# Side-chain recognition between a nanobody and Immunity protein 51

The target is Immunity protein 51 from Isosphaeraceae: MGGEAYFVAPDACPRRSVSDHVQQLTATGYPCREEADEWGHWVVFDGLESTLNFTVEEGVAVFATFEMAVMNDPPELFDAVERAFAEAGWETGPVEEG

The starting binder is a nanobody: EVQLVESGGGVVQPGGSLRLSCVASRIPSRPSVMAWYRQTPGNQRDWLATITNTGKKVYADSVKGRFTVSRDNAKNTVYLQMNSLRPEDTALYYCRDEGHRYWGQGTLVTVSS

Predicted structure:
């Protein structure tokens, strides 16, 4: 059981790679790494089950979906992720829980 | 789990149009962010368009103005309207549930004179 949120880079937002976002996210106190594969650009948090999936156009991150493992991960993770995207100038969509 | 089935592909002349459908069936869990991708042989899958559960739409630059993504939540279906098709649009088209790491099997679009 988990929740889902999304983050969107506005048109005027500086162009950043997934790697740039990983550096910013790591600074929140939740170390993470990119796992790029045939599925897309995933970011996993060390020792946690929540994930980010970045949508990338020509090396630039344009959209992200955050899947929260609310049963297994600290709820403060979402707050830290939301803050990091807000600091990057991204807009946050509504949280959807199942 | 969600199962995804794409349809609507086919052969069309340059300048033509096609409408692709992606039906999400079986155990849908919660509203999801859905996306369309395409792939040519020997290449990575390219992102084309994303539509959120609230209807926000985001497009890759290469398809803006020609492709429109939409959804009908009552039918658990996402659509890709493709206009002004070019030979370069020839590819296998996939829909994807961005929150659940599911792909469909793809539907083939061939644009040729």
């Amino acid at each position: 059981m988990g929740g889902e949120a999304y983050f969107v880079a506005p048109d005027a937002c500086p162009r950043r790679s997934v790697s740039d976002h990983v550096q910013q996210l790591t600074a929140t106190g939740y170390p993470c790494r990119e796992e790029a594969d045939e599925w897309g650009h995933w970011v996993v948090f060390d020792g946690l089950e929540s994930t980010l999936n970045f949508t990338v156009e020509e090396g630039v991150a344009v959209f992200a979906t955050f899947e929260m493992a609310v049963m297994n991960d600290p709820p403060e993770l979402f707050d830290a992720v939301e803050r990091a995207f807000a600091e990057a100038g991204w807009e946050t969509g509504p949280v959807e829980e199942g | 789990e969600v199962q995804l089935v794409e349809s609507g592909g086919g052969v069309v002349q340059p300048g033509g149009s096609l409408r692709l459908s992606c039906v999400a069936s079986r155990i849908p869990s919660r509203p999801s962010v859905m996306a369309w991708y395409r792939q040519t042989p020997g290449n990575q899958r390219d992102w084309l368009a994303t539509i959120t559960n609230t209807g926000k739409k985001v497009y890759a630059d290469s398809v803006k103005g020609r492709f429109t993504v939409s959804r009908d939540n009552a039918k658990n279906t996402v659509y890709l309207q493709m206009n002004s098709l070019r030979p370069e649009d020839t590819a296998l088209y996939y829909c994807r549930d961005e929150g659940h790491r599911y792909w469909g099997q793809g539907t083939l679009v061939t644009v040729s004179s």

The site spans target strands bearing nonpolar or aromatic side chains (Y6, V8, W42, F63), threonines and glutamates, together with acidic loops that include E35, W39 and E96. Residues are numbered sequentially along each chain, not by an antibody scheme. Every structure and every gain, loss or tie described here is computed, not measured. Each mutant is compared with the parent, the best design up to that point.

1. The substitutions are S to H at position 32 (CDR1) and G to A at position 99 (CDR3). The predicted effect is neutral. H32 hydrogen-bonds to target E4, which serine only grazes, while A99 stays as marginal as glycine. Binder R101 gains a salt bridge to target E35, but binder K56 leaves target V8, so gains and losses may cancel. The parent stays.

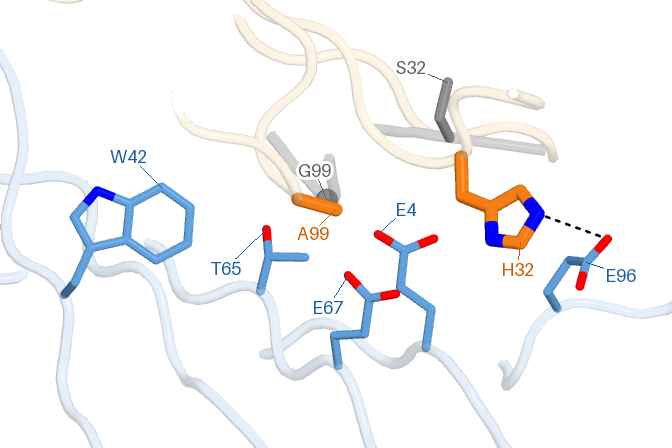
S to H at 32 and G to A at 99 near target E4, T65 and E67, with old side chains gray, new ones orange and target residues blue. The close-ups each come from a single predicted structure, whose polar contacts are dashed; some don't hold up in repeat predictions, and the text doesn't count them.

2. S to T at position 32 is combined with V to P at position 58 (CDR2), and the predicted effect is negative. V58 packs on target F63 in the parent, whereas the mutant has no reliable pose. Proline may distort the backbone, but the substitutions cannot be judged separately. Neither is kept.

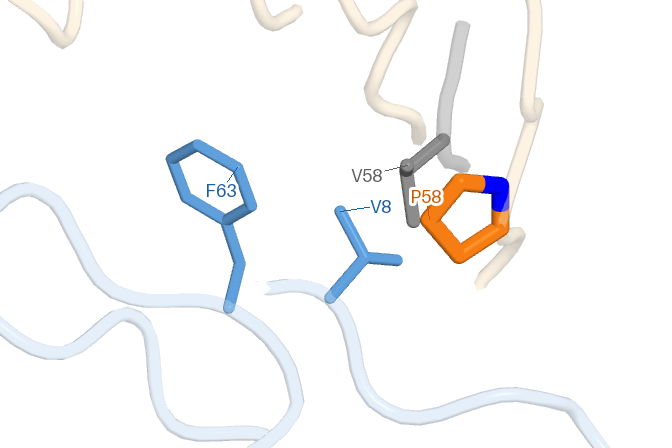
V to P at 58, with target V8 and F63.

3. R to F at position 101 (CDR3) has a negative predicted effect. The arginine lies against target W39 and W42, where it could offer a positive charge to the aromatic rings. Phenylalanine cannot, though without a dependable model of the complex the cause is uncertain. R101 remains.

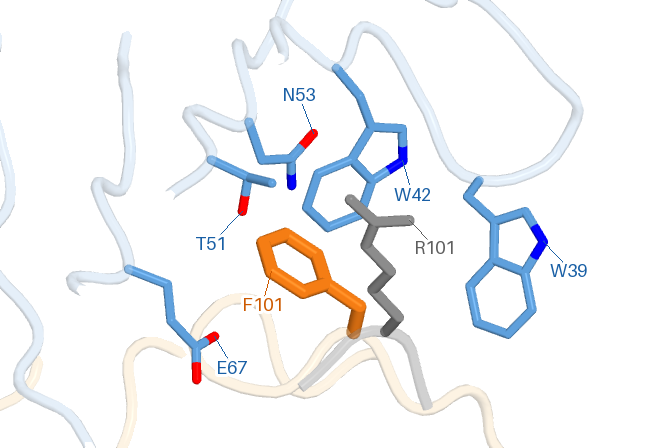
R to F at 101, overlaid on the parent's pose, with target W39 and W42.

4. With R to M at position 96 (CDR3), the predicted effect is neutral. Methionine preserves the packing on target W39 but gives up arginine's hydrogen bond to that residue's backbone. The bond appears dispensable, and the parent is unchanged.

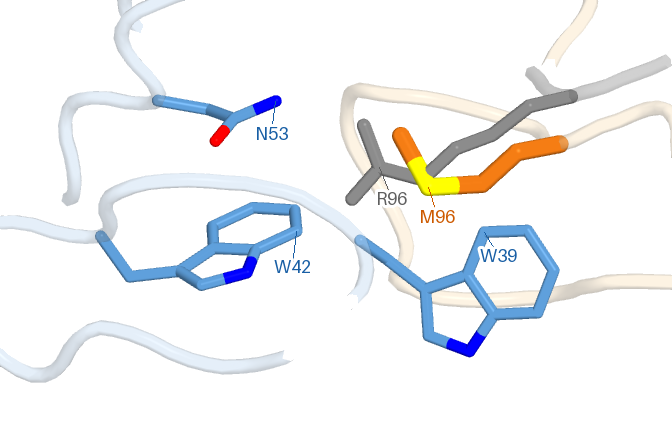
R to M at 96, with target W39 and W42.

5. This mutant carries R to S at position 30 (CDR1) and Y to F at position 102 (CDR3). The predicted effect is negligible. R30 forms a salt bridge with target E67 and packs on target G98, and Y102 brushes target W39. Neither replacement keeps a steady contact, so these interactions seem to add little here. The mutant is set aside.

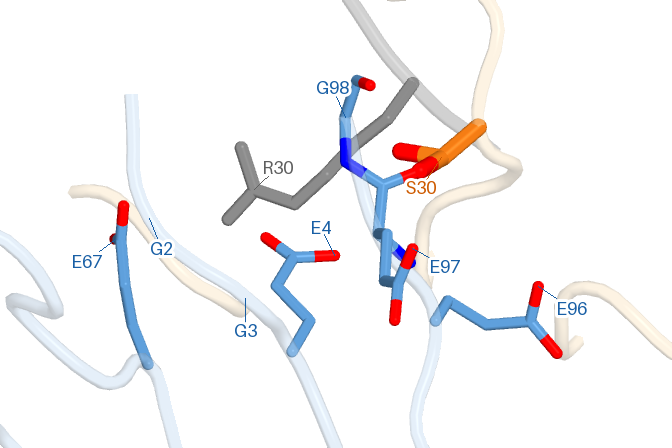
R to S at 30, with target E67 and G98.

6. For R to V at position 101, the predicted effect is negative. A short, branched side chain probably cannot reach across target W39 and W42 as arginine does, although the mutant's pose is too uncertain to show this. The parent is retained.

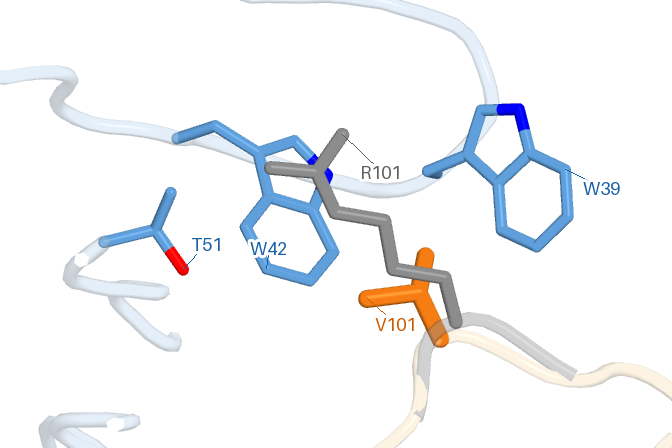
R to V at 101, overlaid on the parent's pose, with target W39 and W42.

7. V to I at position 58 gives a positive predicted effect. Valine packs on target F63, and isoleucine, one carbon larger, also reaches target V8. Fuller coverage of this nonpolar patch is a plausible cause, though binder R101 also gains a salt bridge to target E35. This mutant becomes the parent.

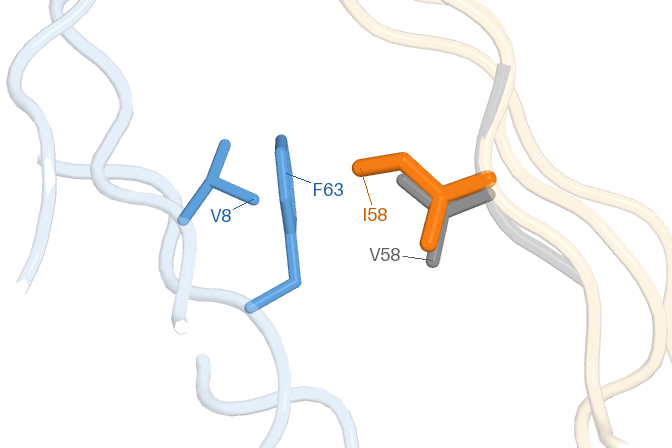
V to I at 58, with target V8 and F63.

8. R to Y at position 30 accompanies V to E at position 33 (CDR1). The predicted effect is strongly negative, and no credible pose emerges. The mutant removes the arginine that pairs with target E67 and puts a carboxylate where V33 packs on target F63 and T65. Burying that charge could be costly, but either substitution may be responsible. Both are dropped.

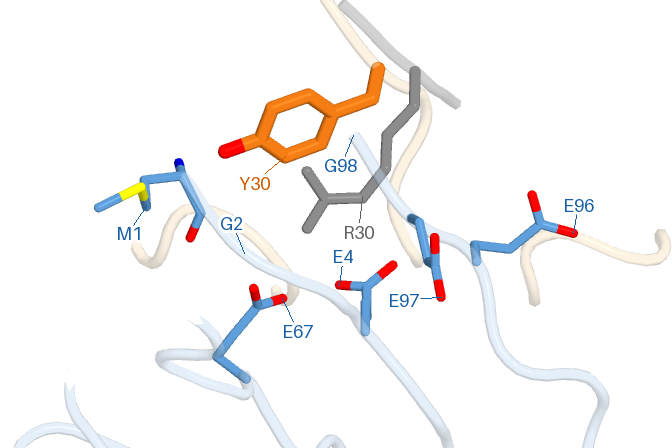
R to Y at 30, overlaid on the parent's pose, with target E4, E67 and G98.

9. The predicted effect of T to D at position 54 (CDR2) is positive. Like threonine, aspartate hydrogen-bonds to target Y6 and packs on target P94, but it also packs against Y6 itself. A carboxylate is a good acceptor for a tyrosine hydroxyl, which may explain why it suits this spot on an otherwise acidic surface. D54 joins I58 in the parent.

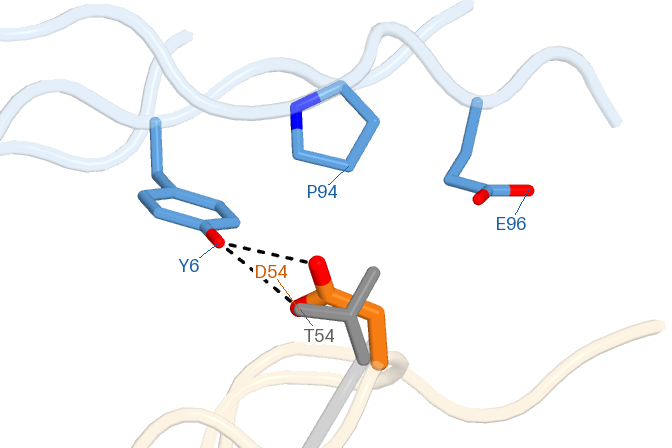
T to D at 54, with target Y6 and P94.

10. V to M at position 33 has a strongly negative predicted effect. Valine sits against target F63 and T65, while the methionine mutant cannot be placed with confidence. Both replacements tried here are longer than valine, which suggests that space is limited. V33 stays.

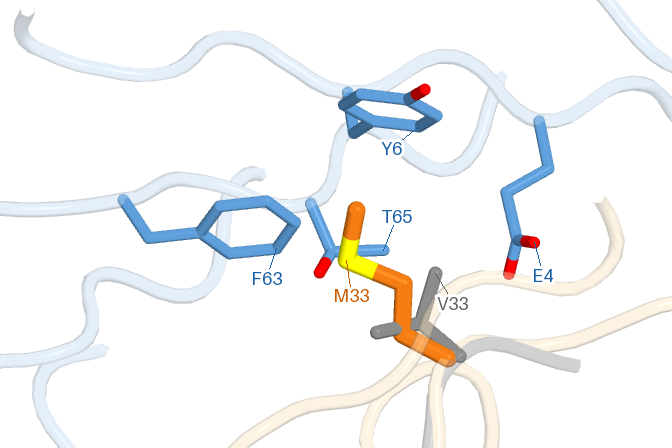
V to M at 33, overlaid on the parent's pose, with target F63 and T65.

11. With T to P at position 50 (CDR2), the predicted effect is strongly negative. Threonine packs on target F63, and the mutant yields no trustworthy pose. Proline lacks a backbone NH and may disrupt the binder strand that presents this contact. The parent stands.

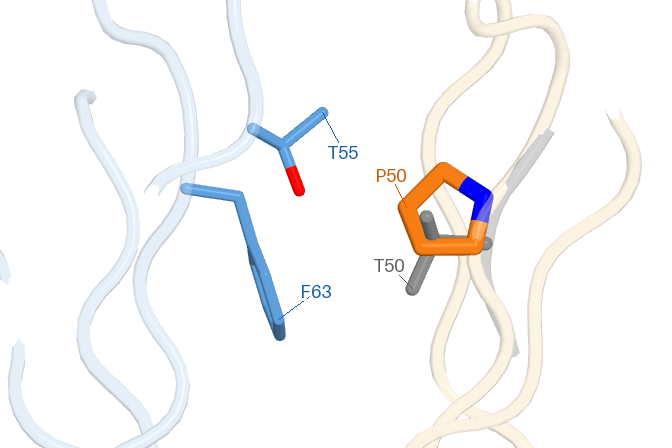
T to P at 50, overlaid on the parent's pose, with target T55 and F63.

12. R to I at position 96 is neutral in its predicted effect. Isoleucine still packs on target W39, although the hydrogen bond to that backbone disappears, as does a backbone hydrogen bond between binder E98 and target N53. As with methionine, nonpolar contact seems sufficient. R96 is retained.

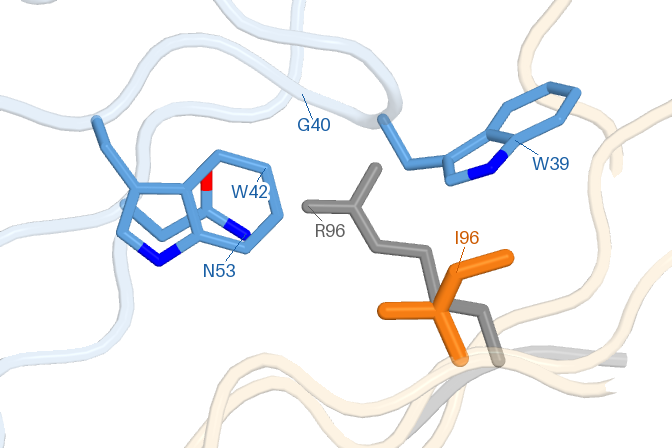
R to I at 96, with target W39 and N53.

13. For R to Q at position 30, the predicted effect is negative. In this parent the arginine packs on target E97 and G98, whereas glutamine only skims target M1, G2 and E96. Lost packing and charge may matter, but serine was tolerated in an earlier paired mutant, so the contacts are not a full explanation. Glutamine is not adopted.

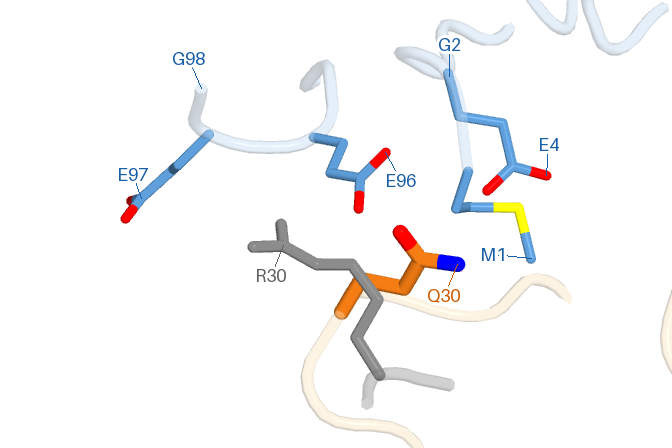
R to Q at 30, with target G2, E96, E97 and G98.

14. R to K at position 101 produces a strongly negative predicted effect. Lysine keeps the charge and the packing on target W42. Binder E98 loses its backbone hydrogen bond to target N53, but the same loss is harmless in mutant 12, so the contacts do not account for the drop. Since phenylalanine and valine also fare worse, arginine's flat, charged guanidinium group may be what matters. It stays.

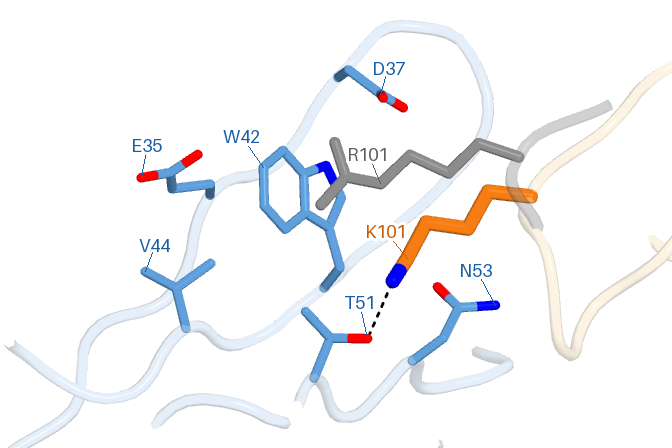
R to K at 101, with target E35, W42 and N53.

15. S to K at position 32 is paired with G to F at position 99, and the predicted effect is positive. K32 forms a salt bridge with target E4, and F99 packs on target E4, T65 and F66, where the old residues make only glancing contact. Binder N53 switches from packing on target E96 to hydrogen-bonding with it, and binder E98 trades a hydrogen bond to target N53 for a backbone one to target T65. Charge pairing and added packing may both help, but neither substitution is tested alone. Both enter the parent.

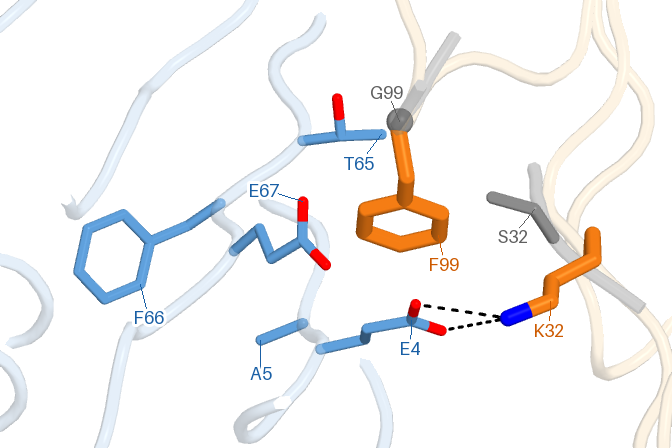
S to K at 32 and G to F at 99, with target E4, T65 and F66.

16. D to N at position 54 together with K to R at position 56 (CDR2) has a negative predicted effect. N54 keeps the hydrogen bond to target Y6 but loses aspartate's packing on Y6 and P94. R56 packs on target V8, as lysine does, and adds a salt bridge to target E91. Meanwhile binder R30 and N53 lose their contacts with target E96. The losses apparently outweigh the new bridge, though neither substitution can be singled out. The parent is kept.

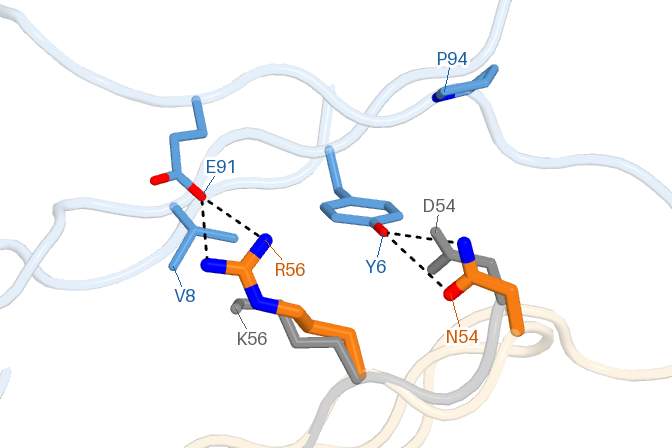
D to N at 54 and K to R at 56, with target Y6, V8, E91 and P94.

The best design overall is mutant 15, which carries K32, D54, I58 and F99. It has a confidently modelled interface and is predicted to be far better than the starting nanobody. Its sequence is: EVQLVESGGGVVQPGGSLRLSCVASRIPSRPKVMAWYRQTPGNQRDWLATITNDGKKIYADSVKGRFTVSRDNAKNTVYLQMNSLRPEDTALYYCRDEFHRYWGQGTLVTVSS

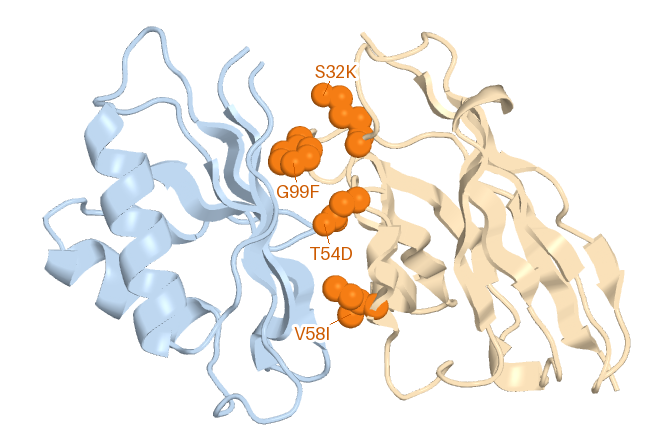
The final complex, with the target pale blue, the binder pale orange and side chains that differ from the start as orange spheres.

Against this target, the predictions favor close packing around target F63, supplied by binder V33, T50, T52 and I58, with the isoleucine extending to target V8. They favor aspartate at binder position 54 beside target Y6, and arginine at 101 between target W42 and E35. Lysine at 32 and phenylalanine at 99 are favored as a pair around target E4 and T65. Arginine is the safest choice at 30, while 96 accepts either arginine or a sizeable aliphatic side chain against target W39. Framework W47 (on target T55, E57 and V62) and W103 (on target W39) also contribute contacts, but are untested. The predictions argue against longer side chains at 33, proline at 50 and possibly 58, and replacing R101, even with lysine.